Design review of a nanobody against RraB

The target is the ribonuclease E inhibitor RraB from Bacillaceae.

Target sequence: MFFKKRKFPRDEDGDVLHALDKYGCDFSVEQTVEFVIDVPNEISGIQVLEVLKTEGYRCELDHDEEEEMWTVYCFNDMMLTYEGIVEIQNKLRDLVHPLDGEIDGWGVGLEE

Starting nanobody, numbered sequentially along the chain: QVQLVESGGGLVQPGGSLRLSCAASGFTFSSYFMTWVRQAPGKGPEWIATISTSGSTFYADSTKGRFTISRDNAKNTLYLQMTSLKPEDTALYYCARNRTNSLPGNSFAYRGPGTQVTVSS

The predicted pose of the binder on its target:
Amino acid sequence: MFFKKRKFPRDEDGDVLHALDKYGCDFSVEQTVEFVIDVPNEISGIQVLEVLKTEGYRCELDHDEEEEMWTVYCFNDMMLTYEGIVEIQNKLRDLVHPLDGEIDGWGVGLEE
Amino acid sequence: QVQLVESGGGLVQPGGSLRLSCAASGFTFSSYFMTWVRQAPGKGPEWIATISTSGSTFYADSTKGRFTISRDNAKNTLYLQMTSLKPEDTALYYCARNRTNSLPGNSFAYRGPGTQVTVSS
Repeated sequence: MFFKKRKFPRDEDGDVLHALDKYGCDFSVEQTVEFVIDVPNEISGIQVLEVLKTEGYRCELDHDEEEEMWTVYCFNDMMLTYEGIVEIQNKLRDLVHPLDGEIDGWGVGLEE
Repeated sequence: QVQLVESGGGLVQPGGSLRLSCAASGFTFSSYFMTWVRQAPGKGPEWIATISTSGSTFYADSTKGRFTISRDNAKNTLYLQMTSLKPEDTALYYCARNRTNSLPGNSFAYRGPGTQVTVSS
């Protein structure tokens, strides 16, 4: 029998990283991480999009008319580390908060 | 157009069981990973479990061995069977359609209004 030790903090980001590790995500290569930013309206969304693109991020503005939601998706190719995920979220938060943007998490695709 | 409606919550004593349901409409249910999330008062949302389109299941450590996620694609319904409930399981439980076919991280868009589970003596 071998034991598997949890190597991530027990918070929202650590829980996701732990699940990714448990279910076989390859932490030895960069993954495309999708960071989610909620914005209250189109004006804020366009402003956020411009700021993030100027900072060099690849991003897209999405409008779900039926749910009345505006979202900016920010994609970053990176190694999956707890410190890296927290650092990027903090950088994005500082850039988007003055424009009424709110970080609403992140994800990585799983392949079966 | 995405609609998710949770049901099955309620008041239960410690050690009890509940089965939550989530009725889905407005999208092709069988094509999406689906997720249960809970939120206790004054806390951030907590990922509980995800089920893939092929039926593979993924669970948070906090609920391992006590909760079972399942889906019935013919009925467009997601389920969460909860057993051995504890007071710390008290929360609003909501289902979410994953934004991508991935673990949701801590992003919980496309979710229902939730169903309250209260575990108390």

Every structure here, and every judgment that a change improves, harms or maintains binding, comes from computation rather than measurement.

The first trial makes the substitution p.Arg99Asp in the binder's CDR3, where the arginine rests against target Val36 and Tyr73 and forms salt bridges with Asp38 and Asp104. The change is predicted to weaken binding, and the starting design remains the current lead. The variant cannot be placed reliably, but a carboxylate facing these acidic residues would probably turn attraction into repulsion.

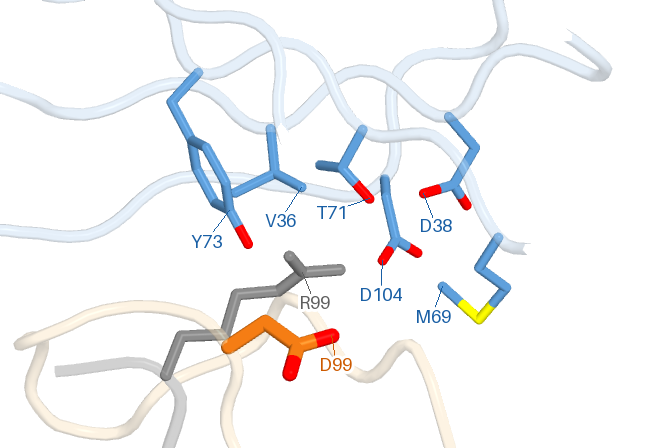
The p.Arg99Asp site, with the old side chain in gray, the new one in orange and target residues including Val36, Asp38, Tyr73 and Asp104 in blue. Here and below, any dashes link polar atoms that lie close in one sampled model; the text goes by what most predictions agree on, which may be fewer bonds.

Trial 2 pairs p.Ser54Ile in CDR2 with p.Ser102Arg in CDR3. Ser54 hydrogen-bonds to target Glu112, while Ser102 only grazes target Val108, Gly109 and Leu110. The pair comes out behind in the prediction, with no dependable binding geometry. Isoleucine cannot supply the hydrogen bond and arginine may be too bulky, so either could be responsible.

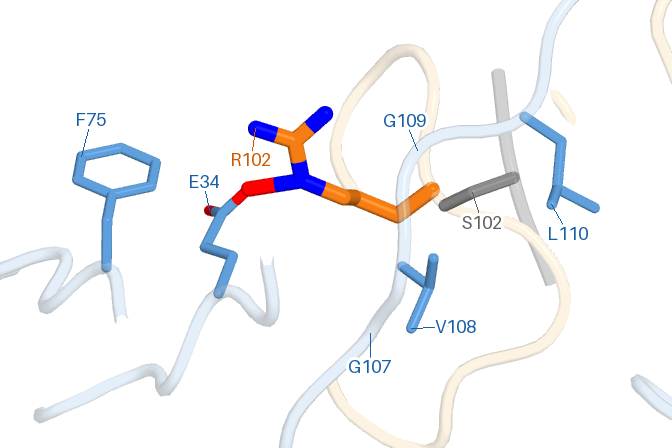
The p.Ser102Arg site beside target Glu34, Phe75 and Gly107 through Leu110.

Trial 3, p.Phe58Gly, removes a CDR2 ring that lies against target Tyr23 and Leu110. This variant is expected to be a weaker binder. Its placement is uncertain, but glycine presumably leaves that hydrophobic patch uncovered.

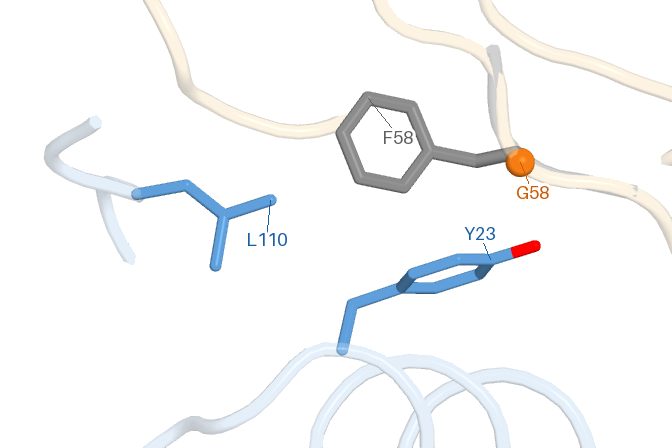
The p.Phe58Gly variant laid onto the earlier design's pose, with target Tyr23 and Leu110.

Trial 4 replaces the same ring on target Tyr23 and Leu110 with a branched side chain, p.Phe58Val. It probably comes out behind in the prediction and is set aside. No reliable pose emerges; valine is hydrophobic but may be too short to span the patch.

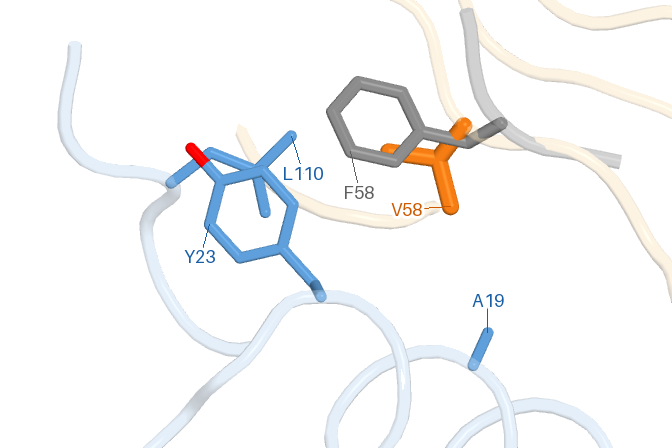
The p.Phe58Val site with target Ala19, Tyr23 and Leu110.

Trial 5 combines p.Phe58Leu and p.Arg99Tyr, changing both the ring on target Tyr23 and Leu110 and the charge paired with target Asp38 and Asp104. The result is a predicted loss, and the new contacts are unresolved. Losing the positive charge is a plausible cause, though its effect cannot be separated from that of the leucine.

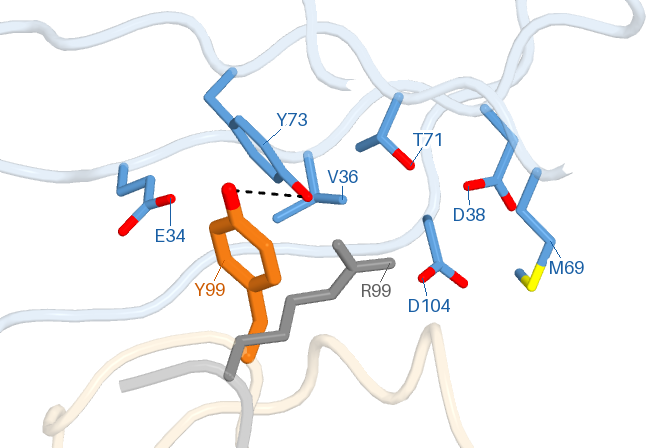
The p.Arg99Tyr site among target residues including Val36, Asp38, Tyr73 and Asp104.

Trial 6 makes p.Pro104Arg and p.Asn106Ser in CDR3. Pro104 brushes target Trp106, and Asn106 sits against target Glu12 and hydrogen-bonds to it. Together they are predicted to be neutral and are not kept. Ser106 preserves the Glu12 contacts, while Arg104 meets target Val36 and Trp106 and engages Asp104 by a salt bridge and a hydrogen bond to its backbone. The cost of ordering and desolvating arginine may cancel these additions.

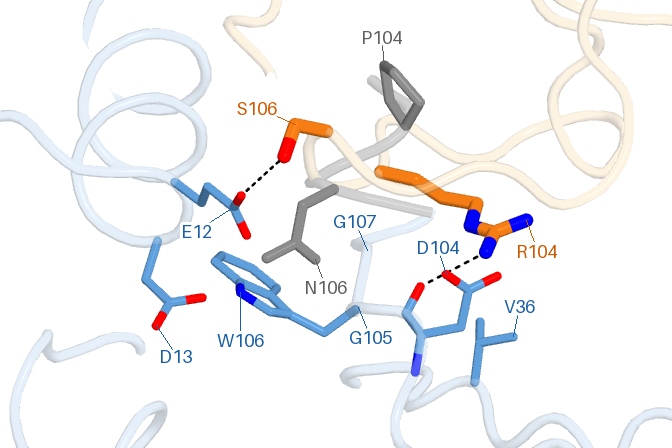
The p.Pro104Arg and p.Asn106Ser sites with target residues including Glu12, Val36, Asp104 and Trp106.

Trial 7 is p.Tyr59Glu, at a CDR2 residue in marginal contact with target Lys22 and Tyr23. Predicted binding is unchanged, so tyrosine stays. Glu59 hydrogen-bonds to both residues through its backbone, which suggests that its side chain contributes little.

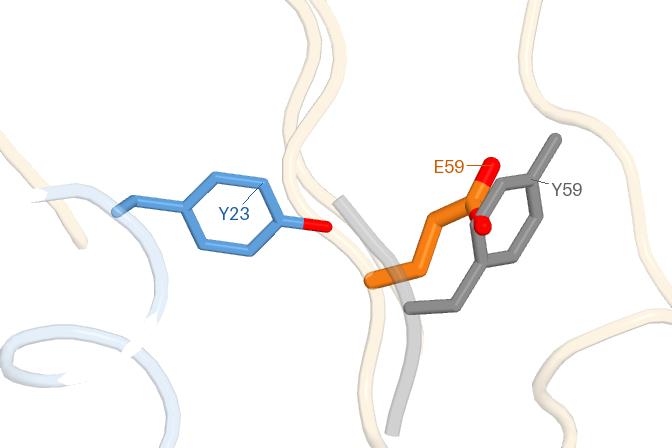
The p.Tyr59Glu site beside target Tyr23.

Trial 8, p.Ser52Asn, alters a CDR2 serine that hydrogen-bonds to target Glu112. The substitution is predicted to be deleterious. There is no trustworthy pose to inspect, but the longer amide may not fit where a hydroxyl meets the carboxylate.

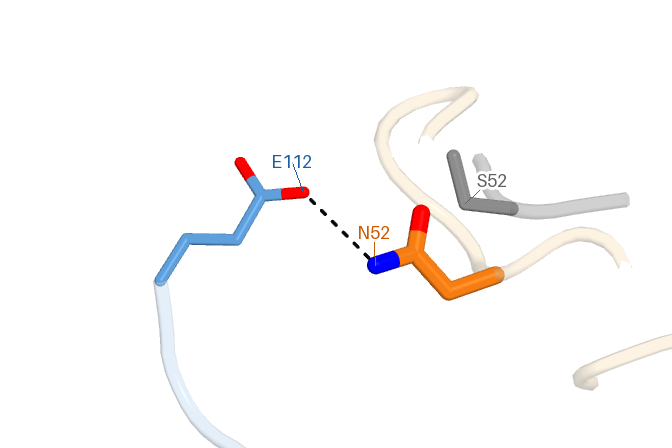
The p.Ser52Asn site beside target Glu112.

Trial 9 makes p.Tyr110Thr in CDR3, where the tyrosine hydrogen-bonds to target Asp64 and leans on Glu67. It comes out level in the prediction and is not adopted. Thr110 has no lasting target contact, but binder Arg97 gains salt bridges to target Asp64 and Glu66, which may compensate.

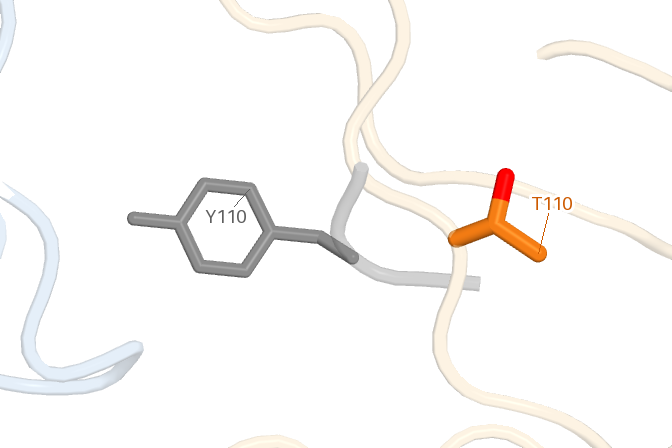
The p.Tyr110Thr site, with the old binder laid onto the new pose and no target residue near enough to draw.

Trial 10, p.Pro104Phe, replaces the CDR3 proline that lightly touches target Trp106. It is predicted to strengthen binding and becomes the current lead. Phe104 settles against target Val16, Ala19, Leu20 and Leu110, and its backbone hydrogen-bonds to that of Val108. Binder Leu103 moves from target Leu20 and Leu110 to Glu34, Gly107 and Val108. The gain likely reflects buried hydrophobic surface, perhaps helped by a backbone freed from proline's ring.

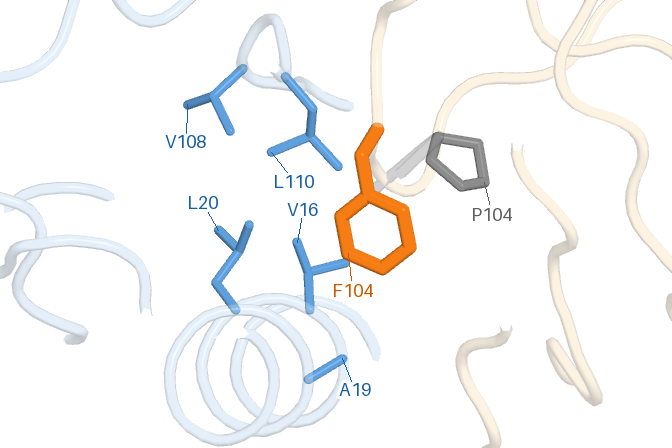
The p.Pro104Phe site with target Val16, Ala19, Leu20, Val108 and Leu110.

Trial 11 introduces p.Gly105Arg at the next CDR3 position, where glycine skims target Val16, Trp106 and Gly107. The variant is expected to be a weaker binder than the current lead. Yet Arg105 forms salt bridges with target Glu12 and Asp13, a hydrogen bond to Gln89 and a backbone pairing with Trp106, while binder Leu103 shifts toward target Ala19 and Leu20. These contacts do not explain the loss; accommodating so large a side chain may strain the loop.

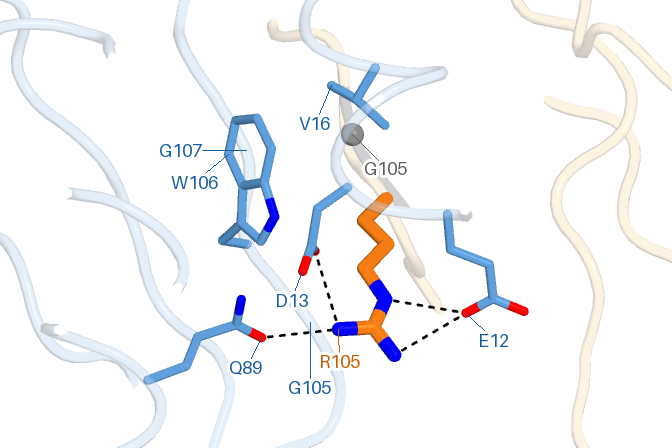
The p.Gly105Arg site with target residues including Glu12, Asp13, Gln89 and Trp106.

Trial 12 joins p.Phe58Tyr with p.Ser102Thr. In the current lead, Phe58 covers target Tyr23 and Leu110, and Ser102 shares a backbone hydrogen bond with Leu110. The pair yields a predicted gain, and both substitutions are carried forward. Tyr58 stays against Tyr23, Thr102 lies along target Gly107, Val108 and Gly109, and the backbone of binder Tyr59 now bonds to target Lys22 and Tyr23. Either substitution could improve the seating, and this trial does not distinguish them.

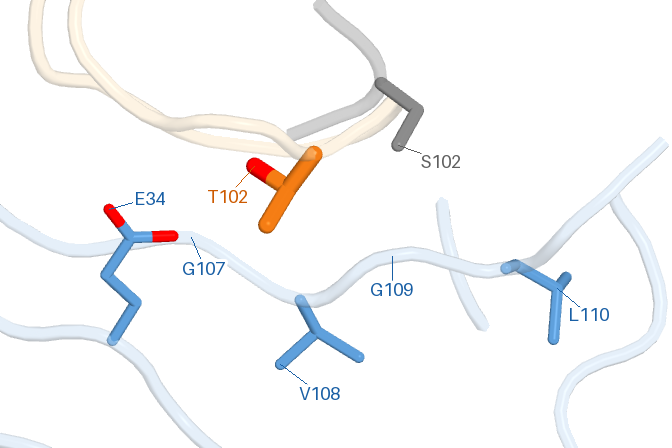
The p.Ser102Thr site with target Glu34 and Gly107 through Leu110.

Trial 13 makes p.Tyr32Lys in CDR1 and p.Tyr59Phe in CDR2. Tyr32 has no persistent target contact, and Tyr59 bonds through its backbone to target Lys22 and Tyr23. The combination is predicted to be deleterious. Contacts at both positions are unchanged and offer no explanation, though either tyrosine might support the binder's own loops.

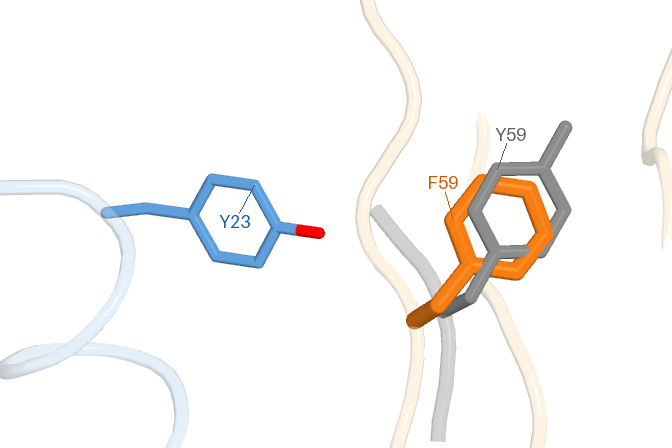
The p.Tyr59Phe site beside target Tyr23.

Trial 14, p.Ser56Asn, changes another CDR2 serine hydrogen-bonded to target Glu112. It comes out behind in the prediction. Asn56 loses the bond and only grazes the glutamate, again suggesting that a short hydroxyl suits this spot better than an amide.

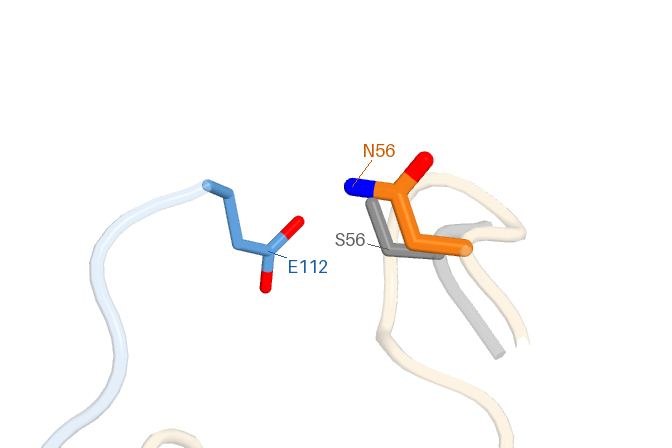
The p.Ser56Asn site beside target Glu112.

Trial 15 makes p.Gly105Pro at the binder glycine that skims target Val16, Trp106 and Gly107. The outcome is a large predicted loss. Pro105 scarcely reaches Trp106, binder Phe104 loses its backbone bond to target Val108 and its contact with Leu110, and binder Asn106 loses its bond to the target Glu12 backbone. Proline restricts the backbone and lacks an amide hydrogen, so it probably disrupts the loop's alignment with the target strand.

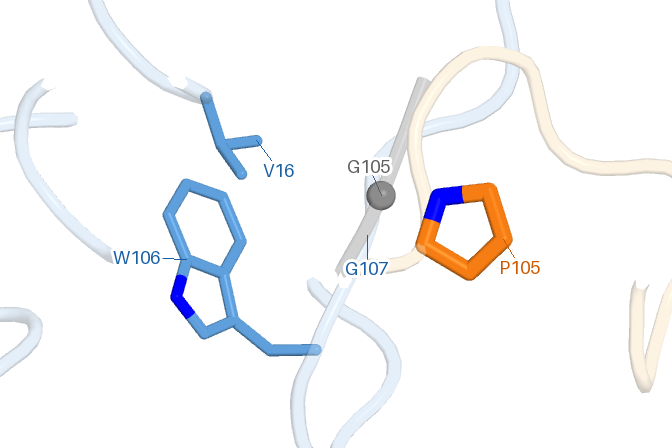
The p.Gly105Pro site with target Val16, Trp106 and Gly107.

Trial 16 makes p.Gly105Ala at the same glycine, still in loose contact with target Val16, Trp106 and Gly107. This variant is expected to be a much stronger binder and becomes the current lead. Ala105 fits against target Glu12, Val16 and Trp106 and pairs with the Trp106 backbone. Binder Trp47 reaches target Val16 and binder Thr100 bonds to target Glu34, although Phe104 gives up target Ala19, Leu20 and Val108, and binder Glu46 approaches the like-charged target Asp15. A methyl group probably fills a small space and steadies the loop without arginine's bulk or proline's constraints.

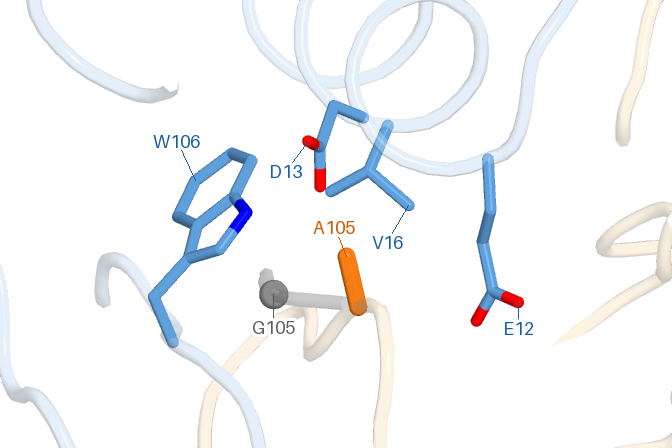
The p.Gly105Ala site, with the old binder laid onto the new pose, near target Glu12, Asp13, Val16 and Trp106.

Trial 17, p.Ser107Gly, removes a CDR3 side chain that touches and hydrogen-bonds to target Asp104. It is predicted to be neutral, and serine is retained. The glycine makes only faint contact with target Asp104 and Gly105, and binder Asn106 loses its backbone bond to the latter. In possible compensation, binder Phe104 meets target Asp104 and binder Glu46 no longer crowds target Asp15.

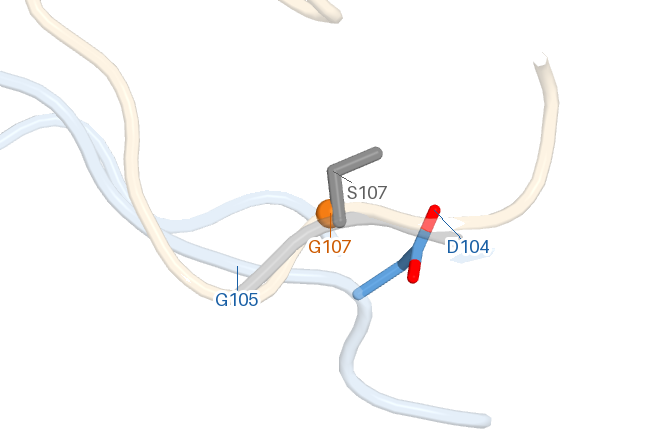
The p.Ser107Gly site with target Asp104 and Gly105.

Trial 18, p.Tyr58Phe, takes the hydroxyl off the CDR2 ring, which now rests on both target Tyr23 and Leu110. The variant comes out far behind in the prediction. Phe58 keeps both contacts, but binder Trp47 leaves target Val16, binder Phe104 leaves target Gly105, and binder Glu46 moves away from target Asp15. This isolates the hydroxyl as important in the current lead. The ring's own contacts do not show why, and an effect on overall seating is one possibility.

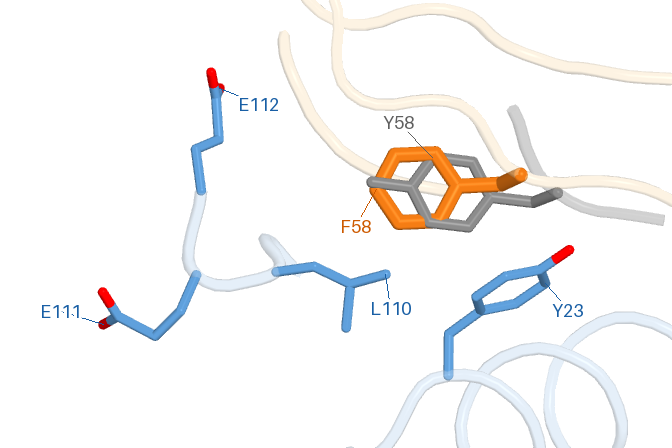
The p.Tyr58Phe site with target Tyr23, Leu110, Glu111 and Glu112.

The best design overall is that of trial 16, carrying p.Phe58Tyr, p.Ser102Thr, p.Pro104Phe and p.Gly105Ala. Its interface is modelled with confidence, and it is expected to be a far stronger binder than the starting nanobody.

Final sequence: QVQLVESGGGLVQPGGSLRLSCAASGFTFSSYFMTWVRQAPGKGPEWIATISTSGSTYYADSTKGRFTISRDNAKNTLYLQMTSLKPEDTALYYCARNRTNTLFANSFAYRGPGTQVTVSS

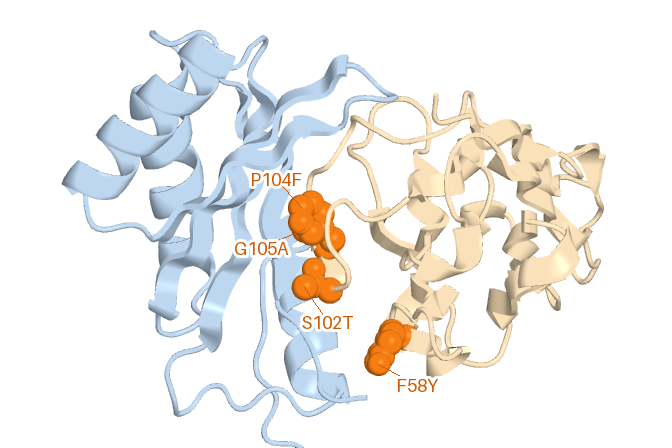
The whole final complex, with the target in pale blue, the binder in pale orange and side chains that differ from the start as orange spheres.

The predictions favor a binder whose CDR3 runs along the target strand from Asp104 to Val108, pairing with its backbone and covering the adjacent helix. In the final model, binder Leu103 covers target Ala19, Leu20 and Leu110, while Phe104 lies on target Val36 and Gly105 through Gly107. Of the residues tried, binder position 104 does best with a hydrophobic ring and position 105 with a small alanine. Thr102 fits this arrangement, but its separate contribution is untested.

Around that core, the predictions favor binder Arg99 facing target Asp38 and Asp104, tyrosine at binder position 58 over target Tyr23 and Leu110, and short CDR2 serines near target Glu112. Binder positions 59, 107 and 110 tolerate the single substitutions tried. The changes to avoid are an acid at 99, loss of the ring or hydroxyl at 58, asparagine at 52 or 56, and arginine or especially proline at 105. Although the target is acidic, added salt bridges alone do not ensure a predicted gain, and close fit appears to matter more.